Mutational analysis of a minibinder against the tail terminator

The target is the tail terminator, represented by this sequence: MASIREQILQSLTTTLAATSGVRAVYRSRAEAFGRSEAPVLVIQPGPGRAVRHSTCKLHHTLDVEVIVHTRGATPDSLADPIIVSAHALIMADTTIGGLAVDIVPTNSDPQIDPGDLSSMWWVHTYEVQYRTRDADLTQA

The starting design is a 68-residue minibinder: PSREELAEILREVNGPGASYERKVEVMRRFIEAGITSQEVYRAARLISTTAAFLFAQLYERVKEALAQ

The two are predicted to dock like this:
């Protein structure tokens, strides 16, 4: 049985498959993209933290990174409608089907490739809060 | 080299303070040492996600240039 964290990531990946204006959506990608692959969206986990919520419960905070890669004369402009689409999809259900307490956007980091000024990576970070039993990451 | 050791080297050349040519030289050394693009990505991820993608792209660009 998958952890609540993994179920959240699977649900968000499925949700983001409907993002407008991308050639593909990836769950985690640790390699370079070719020139013809843009525009793409990548979703992947970032850092997580946990604190004791009660005698038998943990409260988890998980960063989820939504990365948009675009290529063109104004790659930041090209990224905007993709980001708008992805954000609307995520925020349509802030409990992620009851798996999470909440999800909120927390950071936006755009970077132009200094070796290819037509290429951009834009990381939008969402913070997901969820709860598990202290001894069982698969149960809330 | 460990992920943390690679990340220390990448931090030294991350951002605008290091010239593009210096970044290219670091990637060349990694390629010559047999360090993979995925190892570079994973190490740069300790800095930031944008750094991870930028260094992975640079690695492949340098690798292609060396193959010519």

All structures and binding changes described here come from computational predictions of the interface, and none has been measured.

The first design combines Y20A and R61F, and is predicted to diminish binding sharply. In the starting binder, Y20 on helix 2 and R61 on helix 4 both rest against G115 in a target loop, and R61 forms a salt bridge with nearby D113. Alanine removes the aromatic ring, and phenylalanine cannot pair with an aspartate. The variant cannot be placed reliably on the target, and either mutation could be responsible. The starting design remains the incumbent, the best so far.

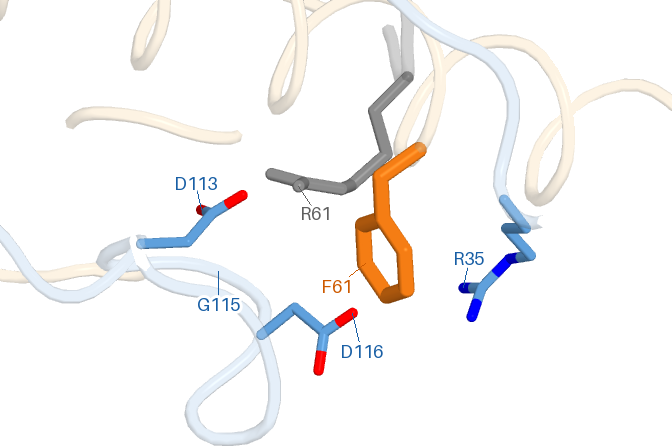
R61F beside target R35, D113, G115 and D116, with the old side chain in gray, the new one in orange and target residues in blue. Dashes in these pictures mark polar contacts in a single prediction; a bond that most other predictions lack is treated as absent in the text.

With T50A, on helix 4, predicted binding is essentially unchanged. The threonine hydrogen bonds to target D109 and lies against D109, Q111 and V123, all in strands, whereas alanine reaches only Q111. The hydrogen bond therefore seems dispensable, perhaps because water can satisfy the aspartate about as well. The incumbent keeps its threonine.

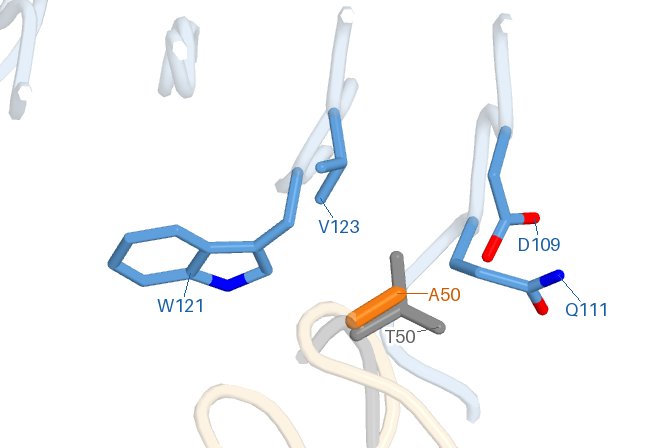
T50A with target D109, Q111, W121 and V123.

Pairing T50P with F53Y is predicted to diminish binding severely. No dependable pose emerges to show what becomes of the T50 contacts, or of the fit of binder F53 against target F33, I67 and W121. Proline lacks a backbone amide hydrogen and may disturb helix 4, although this design cannot separate the mutations. Neither is kept.

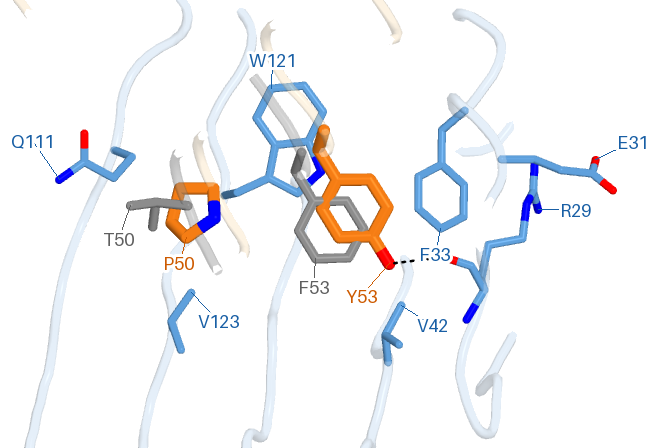
T50P and F53Y near target R29, F33, Q111, W121 and V123.

The combination of F53Y and L54I is predicted to boost binding. Y53 preserves the aromatic contact with target F33, I67 and W121, and its hydroxyl adds a hydrogen bond to the backbone of target R29. I54 still meets target Q111 and P114 but gives up the leucine's contacts with D113 and W121. The added hydrogen bond is a plausible source of the gain, though neither mutation is tested alone, and tolerance of tyrosine here casts further suspicion on the earlier proline. This design becomes the incumbent.

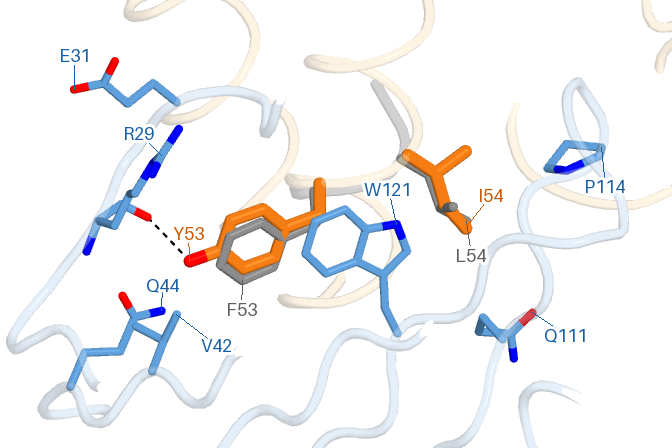
F53Y and L54I near target R29, Q44, Q111, P114 and W121.

Q38M and R45M, both on helix 3, are together predicted to diminish binding greatly. Binder Q38 only grazes target A30 and E31, but R45 forms a salt bridge with target E65 and a hydrogen bond to the backbone of P45. Methionine is long and flexible but cannot replace those polar interactions. Their loss is the likelier explanation, though the variant's position is too uncertain to confirm it. The incumbent stands.

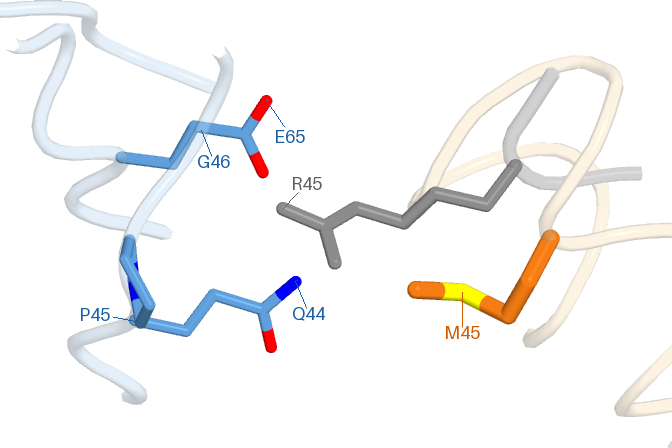
R45M with target Q44, P45, G46 and E65.

A56L, on helix 4, is predicted to boost binding. Alanine only just reaches target A32, while leucine settles against both E31 and A32, probably covering loop surface that was left exposed. Elsewhere, binder Q38 gains a hydrogen bond to the backbone of target A30, and I54 comes into contact with target D113. The new incumbent carries F53Y, L54I and A56L.

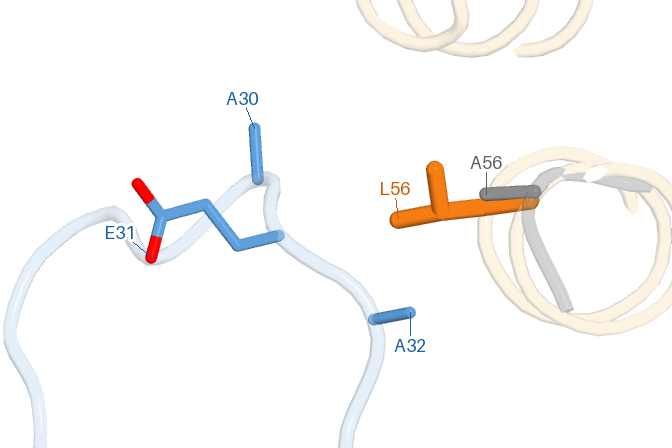
A56L beside target A30, E31 and A32.

Introducing T50S with Q57W is predicted to diminish binding substantially. Serine, like alanine before it, touches only target Q111. Binder Q57, on helix 4, sits against target A32 and W121 and hydrogen bonds to the backbone of F33, but tryptophan abandons all of these for D116. Binder E60 also loses target A32, and R61 loses both G115 and its salt bridge with D113. Since T50A is tolerated, the bulky indole is the stronger suspect. Both mutations are discarded.

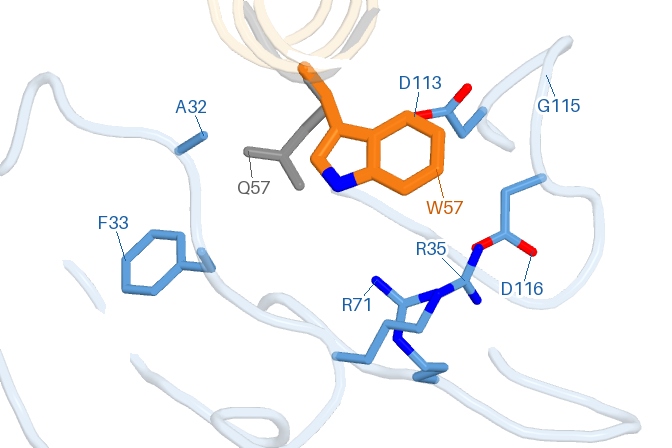
Q57W near target A32, F33, D113, G115 and D116.

The design carrying Y41F and R45V is predicted to diminish binding. On helix 3, phenylalanine maintains the tyrosine's contact with target A30 but has no hydroxyl to hydrogen bond with Q44. Valine, short and uncharged, makes no lasting contact in place of the arginine's links to target P45 and E65. Both mutations remove polar interactions with the target's strands, so their shares of the loss are unknown. The incumbent is retained.

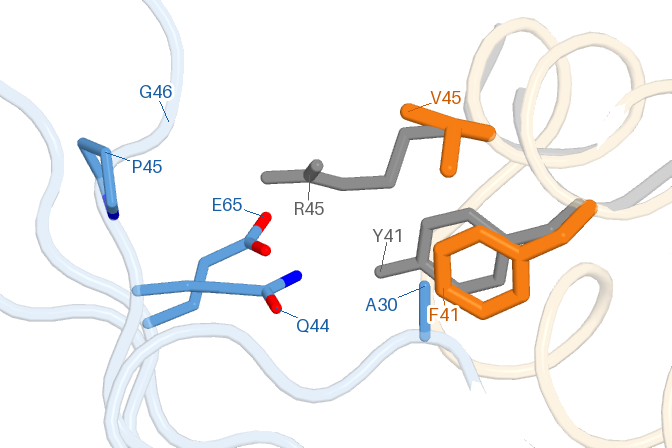
Y41F and R45V with target A30, Q44, P45 and E65.

T49M, on helix 4, is predicted to diminish binding markedly. Threonine nestles against target E65, I67 and V123 while hydrogen bonding to E65. Methionine keeps those neighbors and extends to Q44, but forfeits the hydrogen bond. Binder K23 gains contact with target P114, while Y41 loses its bond to Q44 and I54 leaves D113. These shifts suggest that a long side chain here disturbs the seating of the binder, and the mutation is dropped.

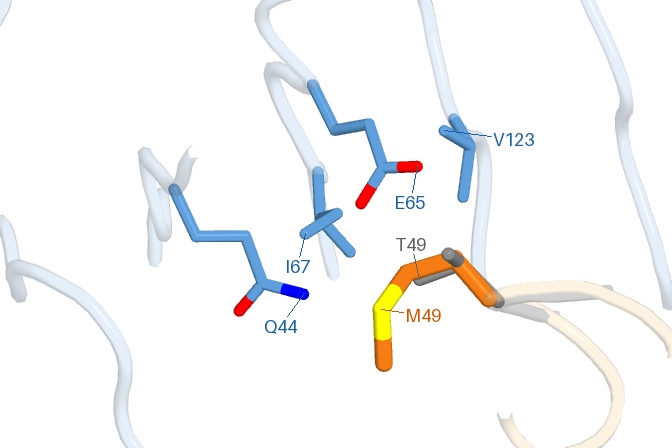
T49M among target Q44, E65, I67 and V123.

L56I makes no appreciable difference to predicted binding. Isoleucine covers target E31 and A32 as leucine does, and binder I54 picks up a contact with target W121. The loop appears to accept an aliphatic side chain of this size with either branching pattern. The incumbent keeps leucine.

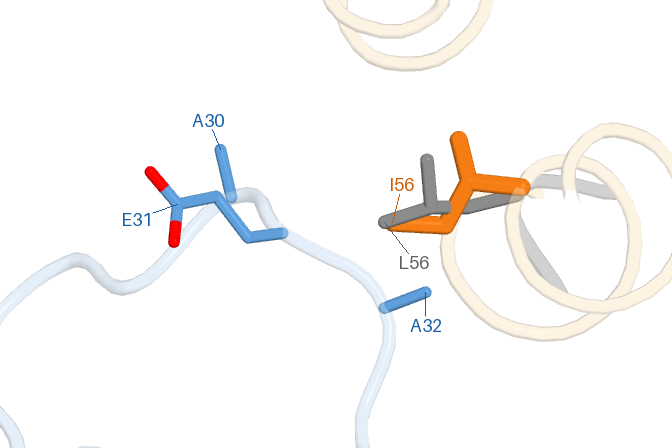
L56I beside target A30, E31 and A32.

At the same position, L56Y is predicted to diminish binding drastically. The leucine's fit against target E31 and A32 gives way to a complex with no trustworthy arrangement, so contacts cannot explain the result. A long, rigid ring may simply exceed the room that leucine and isoleucine fill. The incumbent is unchanged.

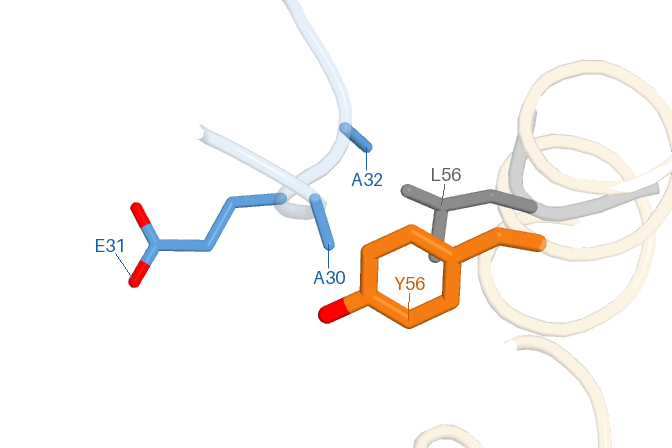
L56Y with target A30, E31 and A32.

When Q57N is combined with E60L, the design is predicted to diminish binding steeply. Asparagine retains an amide but is a methylene shorter, and it keeps target W121 while losing A32 and the hydrogen bond to the F33 backbone. Leucine merely brushes target A32, where binder E60 rested. The Y41 bond to target Q44 also disappears, as do the close fits of T49 against target E65 and I54 against target D113. Reach may matter at position 57, but the effect is not isolated, and neither mutation is adopted.

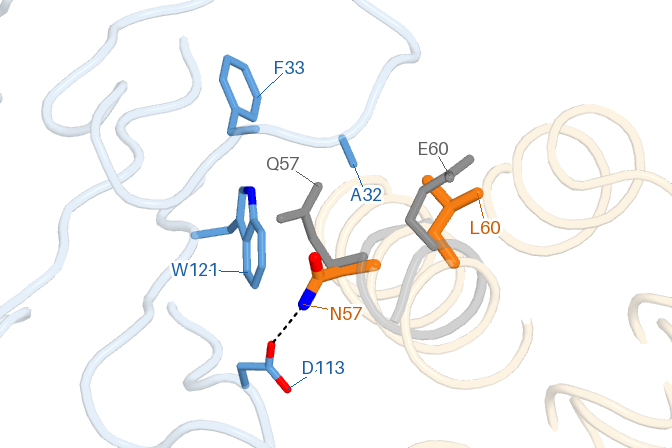
Q57N and E60L with target A32, F33, D113 and W121.

T49V is predicted to diminish binding. Valine has nearly the shape of threonine and retains the contacts with target E65, I67 and V123, but a methyl replaces the hydroxyl that bonds to E65. Binder R45 loses its bond to the target P45 backbone, and new contacts from Y53 to target Q44 and I54 to target W121 apparently fail to compensate. The comparison suggests that the hydroxyl matters in its own right, and T49 stays.

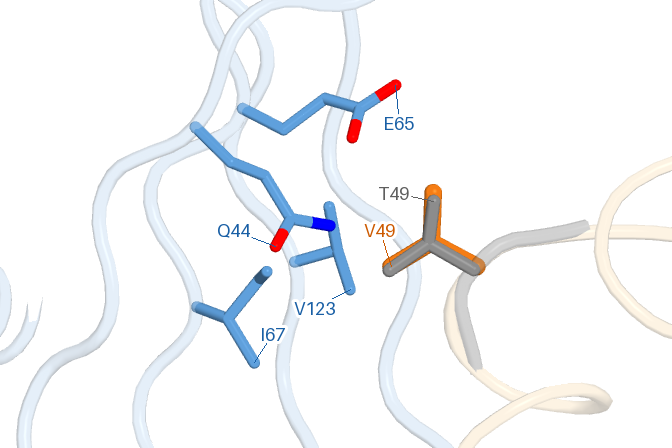
T49V among target Q44, E65, I67 and V123.

Together, R45K and T49H are predicted to diminish binding heavily. Both original binder residues engage target E65. Lysine preserves the charge but lacks arginine's broad hydrogen-bonding group, and histidine is much bulkier than threonine. With no reliable placement of the variant, neither mutation can be singled out, and the incumbent holds.

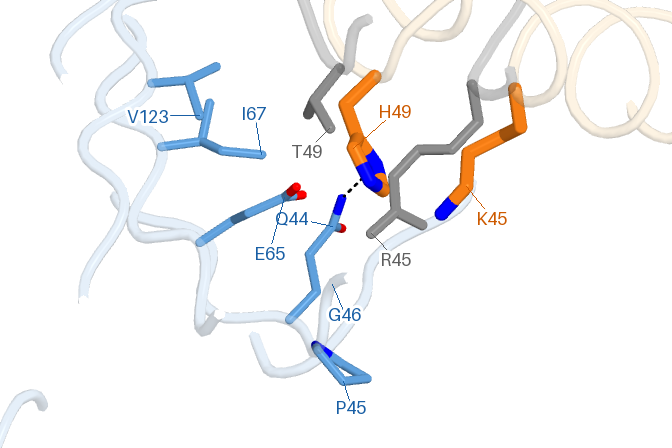
R45K and T49H near target Q44, P45, E65 and I67.

Q38E with Q57F is predicted to diminish binding strongly. Glutamate cannot donate the hydrogen bond that binder Q38 makes to the target A30 backbone, and it finds no stable partner. Phenylalanine lies against target A32, F33 and W121 but loses the bond to the F33 backbone. Binder Y53 also parts from F33, and I54 trades target D113 for W121. Added nonpolar contact does not seem to offset the loss of the amides, and the pair is set aside.

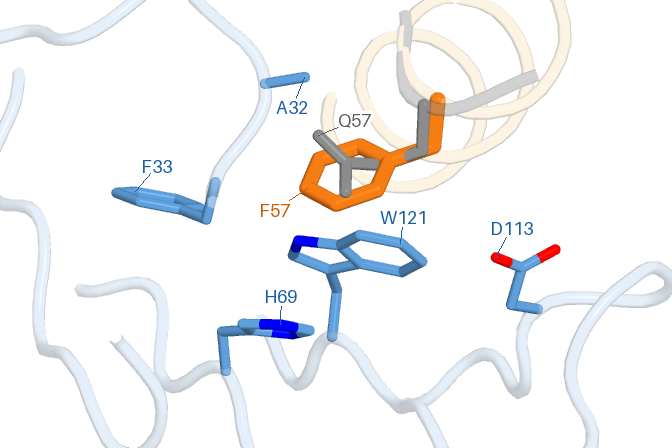
Q57F near target A32, F33, D113 and W121.

On its own, T49H is predicted to diminish binding sharply. Histidine hydrogen bonds to target Q44 and E65 but leaves the nonpolar I67 and V123. Binder R45 loses both its E65 salt bridge and its P45 bond, and Y41 loses Q44, although Y53 now bonds to Q44 and K23 reaches target P114. The ring appears to displace the surrounding polar network, which could also account for the result with R45K. The incumbent again keeps T49.

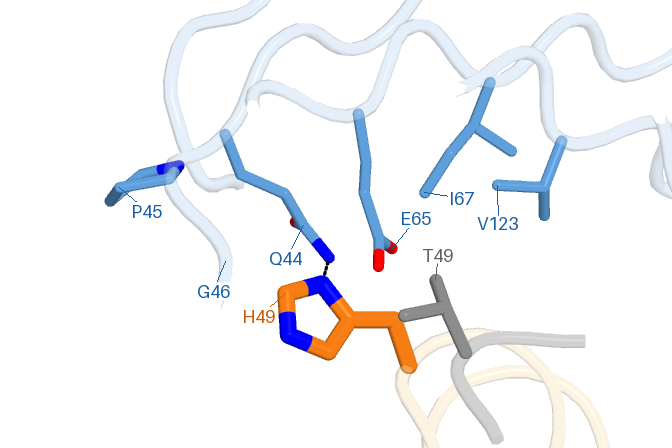
T49H with target Q44, P45, E65, I67 and V123.

Y41D and Y53R in combination are predicted to diminish binding severely. In the incumbent, these tyrosines lay their rings against target A30 and against F33, I67 and W121, respectively, while their hydroxyls bond to Q44 and the R29 backbone. Charged replacements probably suit these largely nonpolar surfaces poorly, but the variant has no credible pose in which to check this. Neither mutation is carried forward.

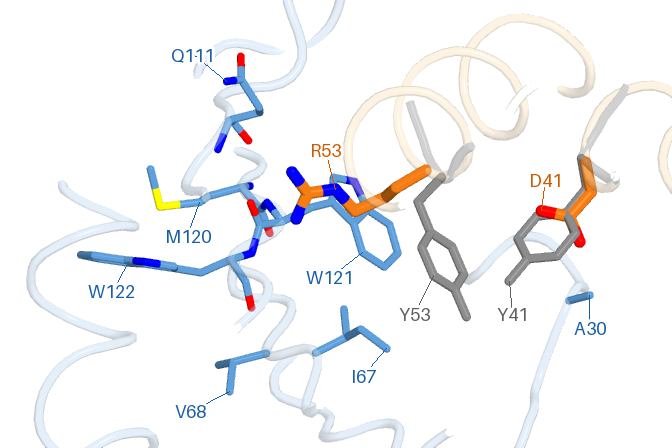
Y41D and Y53R, with the variant laid onto the earlier design's pose, near target A30, I67, Q111 and W121.

R45F is predicted to diminish binding greatly. The ring only skims target Q44 and E65, replacing neither the salt bridge nor the bond to the P45 backbone. As with T49M, binder K23 gains target P114 while Y41 loses its bond to Q44 and I54 leaves D113. This single mutation supports the inference that the site needs the polar reach of arginine, which the incumbent retains.

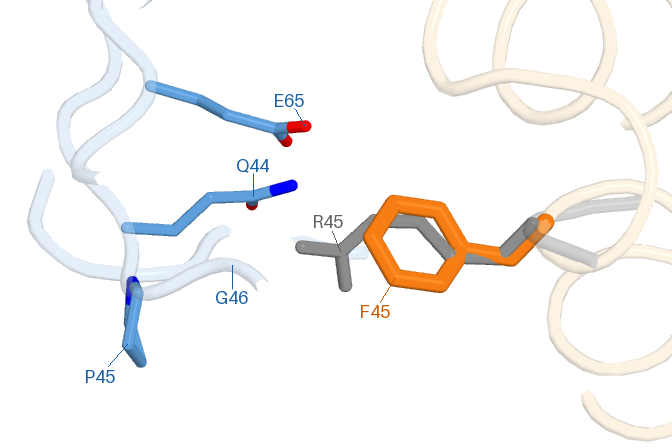
R45F with target Q44, P45, G46 and E65.

Y53H is predicted to diminish binding. Histidine stays against target I67 and W121 but loses F33 and the hydrogen bond to the R29 backbone. The smaller, more polar ring seems unable to span the site as tyrosine does, and the incumbent is kept.

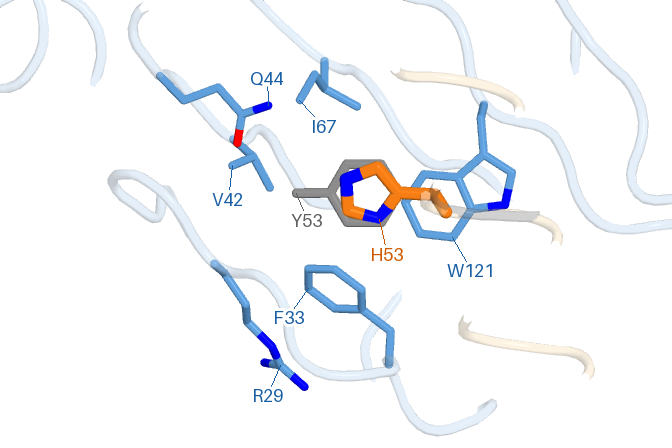
Y53H among target R29, F33, I67 and W121.

The best design overall thus carries F53Y, L54I and A56L. Its interface is modelled with confidence, and it is predicted to bind far better than the starting design.

Its sequence is: PSREELAEILREVNGPGASYERKVEVMRRFIEAGITSQEVYRAARLISTTAAYIFLQLYERVKEALAQ

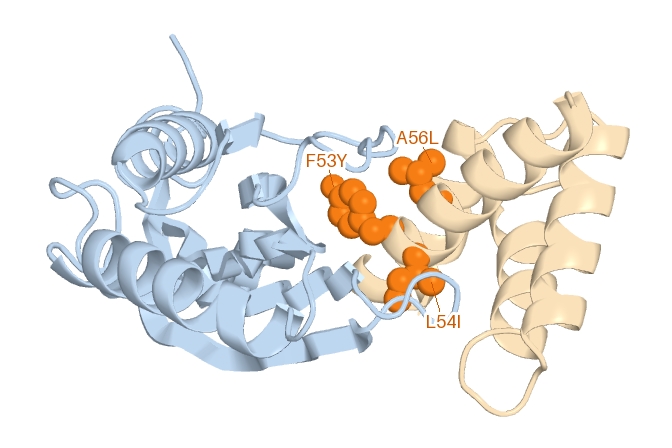
The final complex, with the target in pale blue, the binder in pale orange and side chains that differ from the start as orange spheres.

Against this target, the predictions favor a binder that joins a polar anchor on the strands to a close fit along the neighboring loops. Target E65 is best served by arginine at binder position 45 and threonine at 49, whose small size and hydroxyl both appear important. Position 53 favors a tyrosine that covers target F33, I67 and W121 and reaches the R29 backbone. Position 56 favors leucine or isoleucine against target E31 and A32, whereas position 50 tolerates alanine.

Evidence for the other positions comes only from paired mutations. It supports keeping glutamines at 38 and 57 for the target's A30 and F33 backbones, tyrosine at 41 for Q44, and E60 beside target A32. It also supports keeping Y20, I54 and R61 along the target loop from D113 to G115. The predictions argue against nonpolar replacements at 45 or 49, bulk at 49, a smaller ring at 53 and tyrosine at 56. Less directly, they disfavor aromatic residues at 57, proline at 50 and charges in place of the tyrosines at 41 and 53.